Engineer: The target is a rhodanese domain-containing protein from Geminocystis sp. NIES-3709.

Target sequence: MISINVEELAVILTEENHEIQLIDVREESEAEIVFLPSFKLLPLSQYEQWRNQIKTILNPDLETIVMCHHGIRSANMCQWLISQGFTKVKNVSGGIDAYAIYIDSSISRY

Starting minibinder: QDEEEYEERVIEDFSDEDFEAIFEMVLDFGEVVEENEDEDLEEQFEEWVEEFLEQAEIYLEYLAENQ

Computed backbone of the complex, before any changes:
């Protein structure tokens, strides 16, 4: 499993490449506090509801970048995606919290 | 020192529902490993299980201390 840091994520966000899939696995209540709009919210706790549709929701052949609050939930999601045949999976080290610290201090931390 | 920072991230990142979901994900990956005779996939699974069990121990110890 490959990790990227928030500086690398910031570059990716400026490129606006629609073939890179950006998913945020935090809860809806967390996204109400702070959310990066390029991401699609896919709450990890709802796994039983979406697991059988993951290859419909996401394309296994496209680069997939996974984020959560601190990078722990998203690392586990990355491993599961690999089991599902995803070949280009990357975890955001430090999560949205690191993004707030190092990239954009104007967004809320919790 | 670095280990304390990691433990804080685990505690702050997870809820009970997250642990339940990840546990089910681990079981699903285990089924993929059993269905495939791929040594690299099995090694990856075993490494992931070890990491997840470490996270679970951290989280459960935190819950026990904060009852």

Analyst: Every structure and binding outcome here is computed, not measured.

Engineer: Is the binder mutant Val10→Ala, Asp13→Ser, Phe29→Tyr a downgrade from the starting template?

Analyst: No, a predicted lateral move. In helix 1, Ser13 gives up aspartate's backbone hydrogen bonds to the target's His70–Arg73 stretch and its salt bridge to Arg73. Ala10 still touches target Ile72 and adds His70, while Tyr29 in helix 2 keeps target Gln79 and Ser83. The contacts don't explain why those losses cost so little.

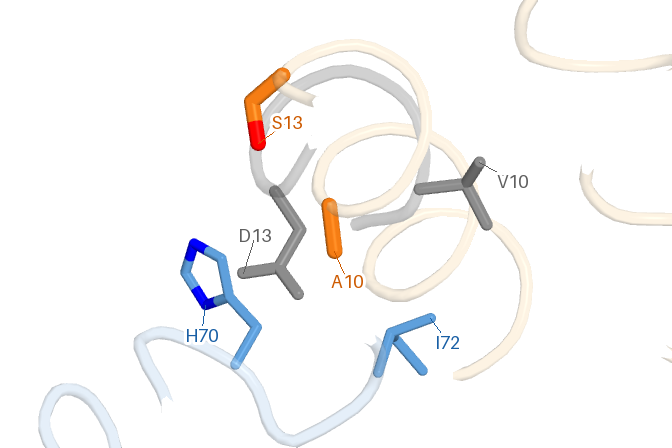
Asp13→Ser and Val10→Ala by target His70 and Ile72, the old binder overlaid on the new pose, with old side chains gray, new ones orange and target residues blue. Throughout, dashed lines are the polar contacts of just the one model drawn; the text counts only contacts that most of the models share.

Engineer: Is Asp13→Tyr with Glu24→Arg expected to enhance or reduce affinity?

Analyst: To reduce it. Arg24 in helix 2 gains a salt bridge with target Glu48, but Tyr13 only rests against target His69 and His70, losing aspartate's polar bonds. The ring may fit poorly, though neither mutation is isolated.

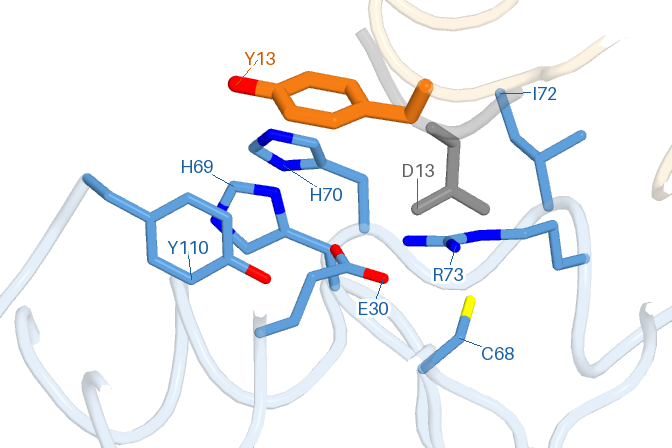
Asp13→Tyr near target His69, His70 and Arg73.

Engineer: Does Glu24→Gln alone leave binding intact?

Analyst: Yes, and predicted binding improves, making this the template. Glutamine still lies against target Tyr47 but carries no negative charge beside target Glu48. Relieving that repulsion probably explains the gain.

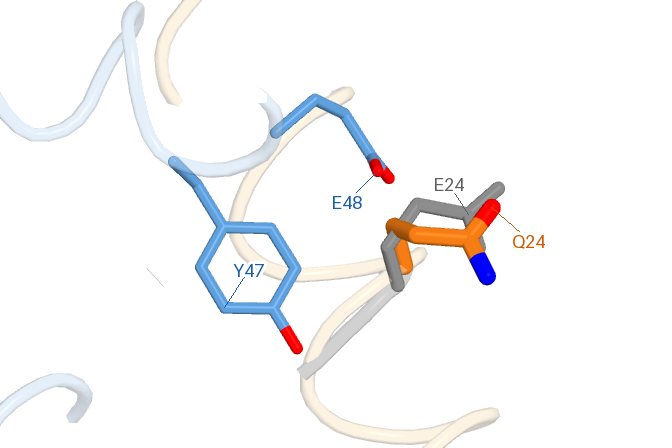
Glu24→Gln beside target Tyr47 and Glu48.

Engineer: Would Asp13→His with Phe29→Ile bind better or worse than the template?

Analyst: Far worse, by prediction. His13 hydrogen-bonds to target His69 and His70 but loses the Arg73 salt bridge and the Ile72 contact. Ile29 keeps target Ser83 and adds Trp80, with a branched side chain replacing a flat ring. Either could be responsible.

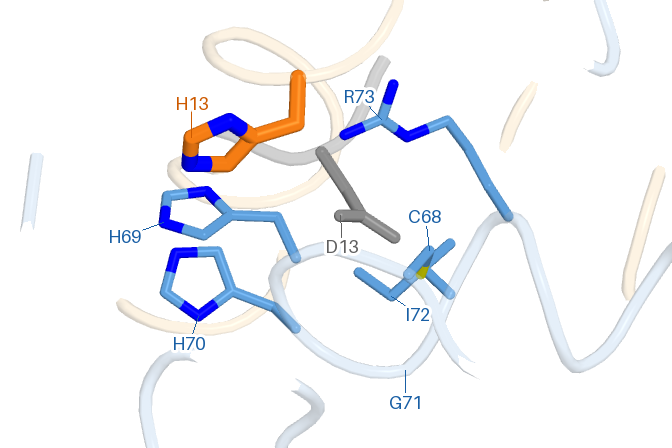
Asp13→His at the target's Cys68–Arg73 stretch.

Engineer: Is Tyr6→Phe expected to increase affinity?

Analyst: No, little change is expected, so Tyr6 stays. Both rings in helix 1 sit against target Ile72, suggesting the hydroxyl adds little to this hydrophobic contact.

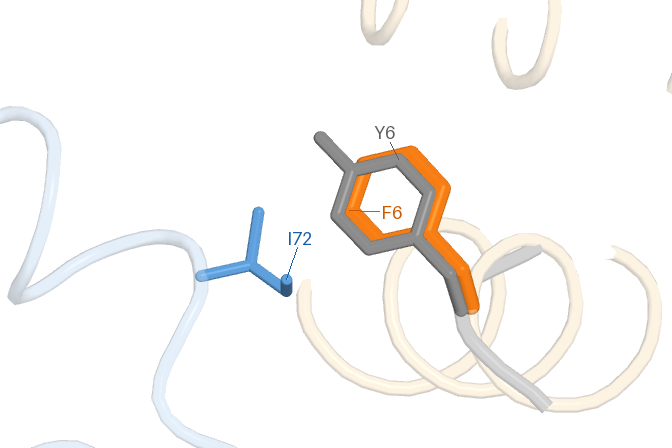
Tyr6→Phe against target Ile72.

Engineer: Should Arg9→Asp with Trp48→Phe count as a downgrade?

Analyst: No, a predicted upgrade, and both carry forward. Asp9 in helix 1 touches target His70 and Ile72, as arginine does. Phe48 in helix 3 keeps target Asn76 and Gln79 but loses the hydrogen bond to Asn76 and, in this model, the Trp80 contact. Nearby, binder Glu51 gains a hydrogen bond to Gln79 while binder Gln44 loses one. These contacts give no clear reason for the gain.

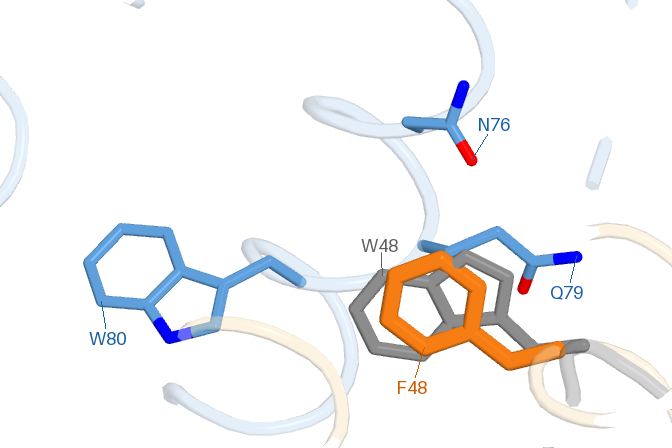
Trp48→Phe near target Asn76, Gln79 and Trp80.

Engineer: What about Asp9→Glu, Asp28→Pro and Phe29→Tyr: enhancing or reducing?

Analyst: Expected to be strongly reducing, with no reliable placement on the target. The template's Asp28 hydrogen-bonds to target Tyr47 and forms a salt bridge with Arg51. Proline can do neither and may distort helix 2. It is my main suspect, since Tyr29 appears in an earlier neutral mutant and Glu9 keeps its charge.

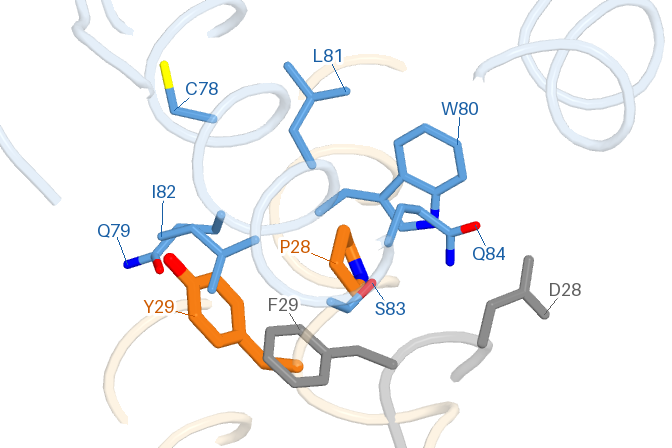
Asp28→Pro and Phe29→Tyr overlaid on the template's pose, near target Gln79, Trp80 and Ser83.

Engineer: Does binding survive Tyr6→Phe with Phe29→Gln?

Analyst: No, predicted binding is badly impaired and the pose becomes uncertain. Phe6 alone is neutral on an earlier template, which points toward Gln29. A flexible amide probably cannot replace the ring lying against target Gln79 and Ser83.

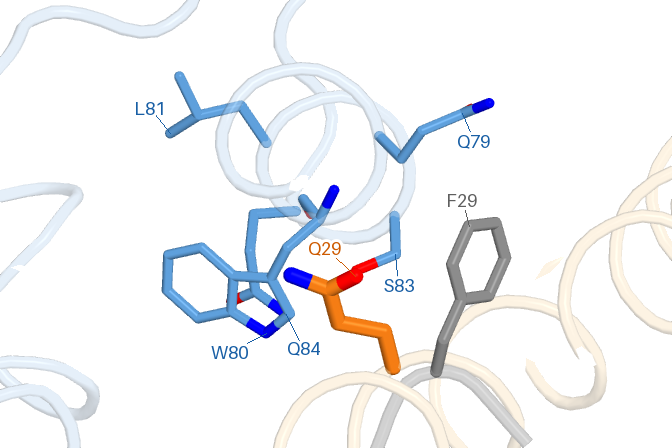
Phe29→Gln overlaid on the template's pose, near target Gln79 and Ser83.

Engineer: Would Asp13→Glu, Asp18→Val and Glu51→Met bind better or worse?

Analyst: Better, the prediction says, and this becomes the template. The longer Glu13 keeps the salt bridge to target Arg73 and extends its backbone hydrogen bonds to Gly71. Val18 in helix 2 sacrifices a salt bridge to Arg73 but removes a negative charge near target Glu27. Met51 in helix 3 trades a hydrogen bond to target Gln79 for packing against Ala75 and Asn76. Each could help, but none is tested alone.

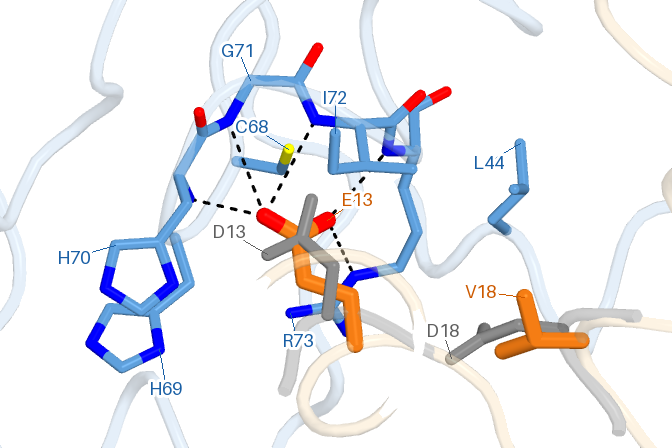
Asp13→Glu and Asp18→Val near target Leu44 and the Cys68–Arg73 stretch.

Engineer: Is Glu13→His expected to increase affinity?

Analyst: No, a decrease is expected, so Glu13 stays. Histidine hydrogen-bonds to target His69 and Arg73 but loses the salt bridge and the backbone bonds from His70 through Ile72. This single mutation suggests that a carboxylate, able to accept several backbone hydrogen bonds beside an arginine, suits the site better than a ring.

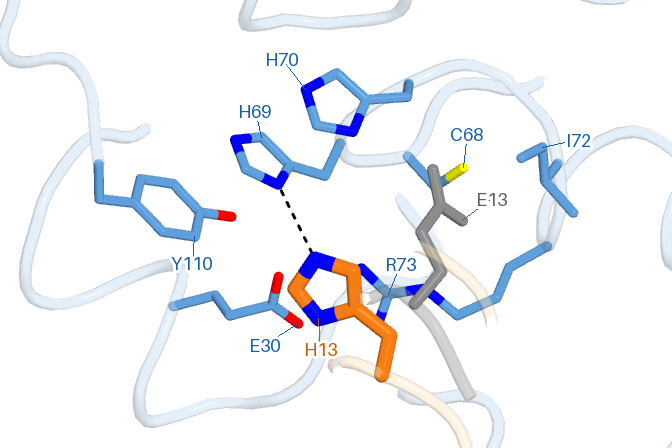
Glu13→His near target His69, His70 and Arg73.

Engineer: Is Glu13→Pro, Phe14→Gly, Gln55→Leu a downgrade?

Analyst: Yes, a large predicted one. Pro13 loses the whole polar network and only grazes target Glu27 and Ser29. Gly14, in the loop after helix 1, gives up phenylalanine's contact with target Ile72. Leu55 in helix 3 cannot keep glutamine's hydrogen bond to target Asn76. With all three lost together, the blame can't be divided.

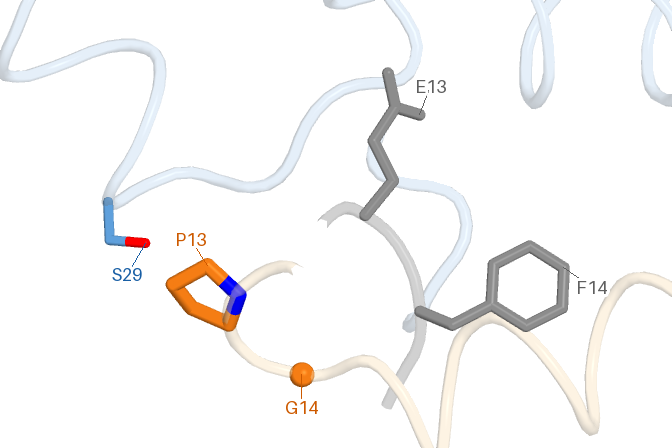
Glu13→Pro and Phe14→Gly near target Ser29, the old binder overlaid on the new pose.

Engineer: Would you expect Ala21→Gln with Met25→Glu to enhance or reduce affinity?

Analyst: To reduce it sharply, leaving no dependable pose. In the template's helix 2, Met25 nestles against target Leu44, Tyr47 and Trp80, while Ala21 only brushes that area. Putting a charge into this hydrophobic patch is probably costly, and the larger Gln21 might add crowding.

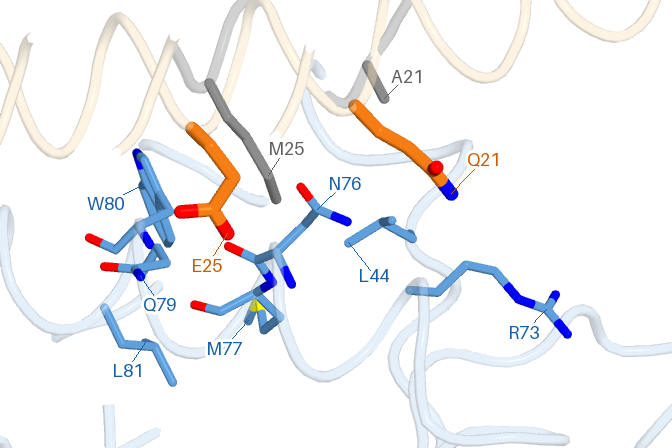
Met25→Glu and Ala21→Gln overlaid on the template's pose, near target Leu44 and Trp80.

Engineer: Do Glu17→Lys and Glu47→Ile leave binding intact?

Analyst: No, predicted binding falls steeply, with no convincing complex. In the template, Glu17 in helix 2 hardly reaches target Ser45, and Glu47 in helix 3 just skims target Met1 and Gln79. Such faint contacts don't explain the loss.

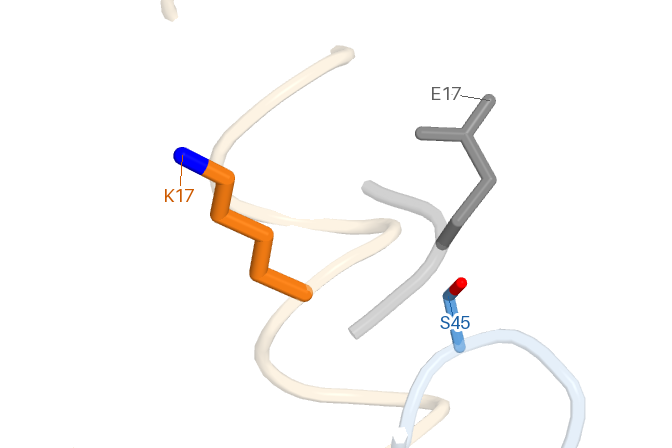
Glu17→Lys overlaid on the template's pose, beside target Ser45.

Engineer: Is Glu13→His, Glu17→Pro, Phe48→Leu better or worse than the template?

Analyst: Predicted to be far worse. His13 again forfeits the salt bridge to target Arg73. Pro17 touches target Ser45, and Leu48 loses the Trp80 contact that Phe48 makes in this template. The drop exceeds that for His13 alone, so a constrained backbone at 17 or reduced packing at 48 probably adds to it.

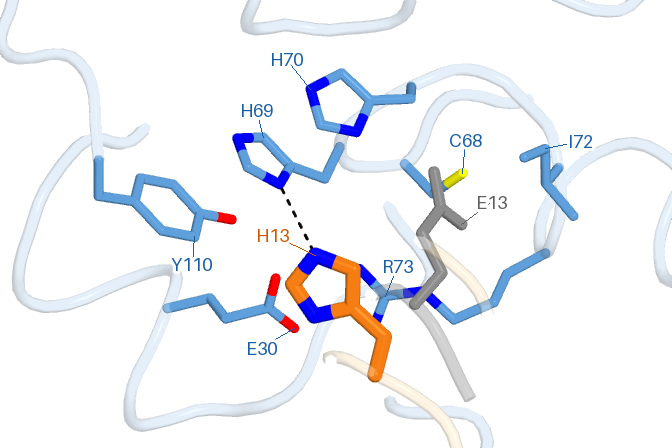
Glu13→His near target Glu30, His69 and Arg73.

Engineer: Should Glu12→Lys, Met25→Val and Leu41→Pro raise affinity?

Analyst: No, a large decrease is expected, and the binder cannot be placed reliably. Lys12 removes a negative charge near target Glu30 but replaces helix 1's hydrogen-bond partner for His69. Val25 may be too short for the hydrophobic patch, and Pro41 could disrupt helix 3, where leucine lightly touches target Ile82 and Ser83. Without a pose, these remain guesses.

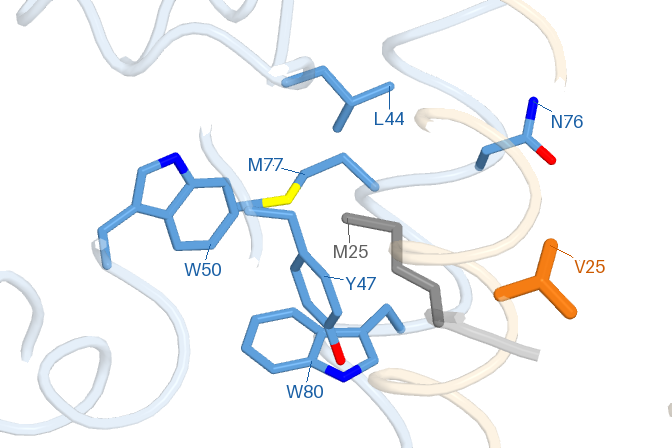
Met25→Val overlaid on the template's pose, near target Leu44, Tyr47 and Trp80.

Engineer: Is Glu17→Tyr with Glu47→Tyr a downgrade?

Analyst: Yes, a severe predicted one, with no trustworthy pose. Both substitutions of this peripheral pair fare badly, so the glutamates may matter through overall charge or helix stability. Their slight target contacts don't account for it.

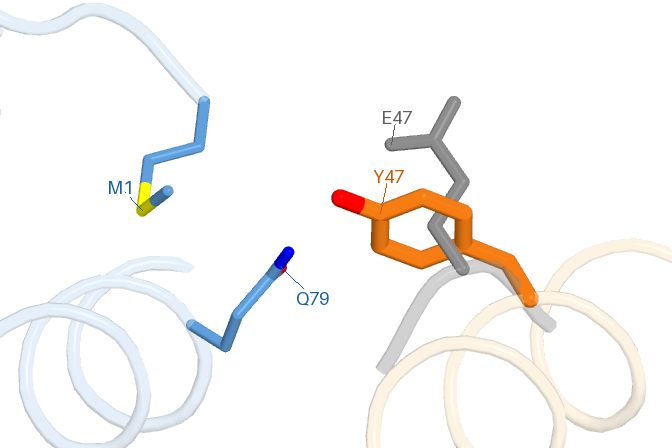
Glu47→Tyr overlaid on the template's pose, near target Met1 and Gln79.

Engineer: Which design is best overall?

Analyst: The template carrying Arg9→Asp, Asp13→Glu, Asp18→Val, Glu24→Gln, Trp48→Phe and Glu51→Met. It is predicted to bind far better than the starting design, with a confidently modelled interface.

Its sequence: QDEEEYEEDVIEEFSDEVFEAIFQMVLDFGEVVEENEDEDLEEQFEEFVEMFLEQAEIYLEYLAENQ

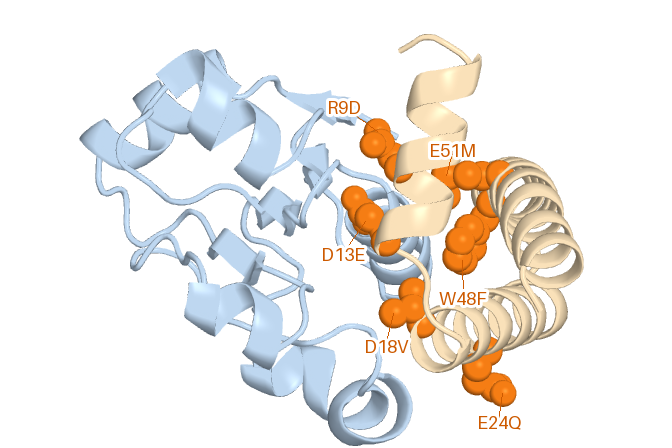
The final complex, with the target pale blue, the binder pale orange and side chains that differ from the start as orange spheres.

Engineer: What does this target want from a binder?

Analyst: The predictions favor glutamate at binder position 13, engaging the target's His70–Arg73 backbone and Arg73's charge, although a serine mutant holds level on the starting design. Hydrophobic side chains at binder positions 6, 10 and 14 cover target Ile72.

In helix 2, they favor neutral glutamine at 24 beside target Glu48, methionine at 25 against Leu44, Tyr47 and Trp80, aspartate at 28 for Arg51, and an aromatic ring at 29. In helix 3, Phe48, Met51 and Gln55 surround target Asn76. Most of this evidence comes from combined mutations.

The predictions argue against rings at 13, charged or short side chains at 25, prolines in these helices, and replacing binder Glu17 and Glu47 together, however peripheral they look.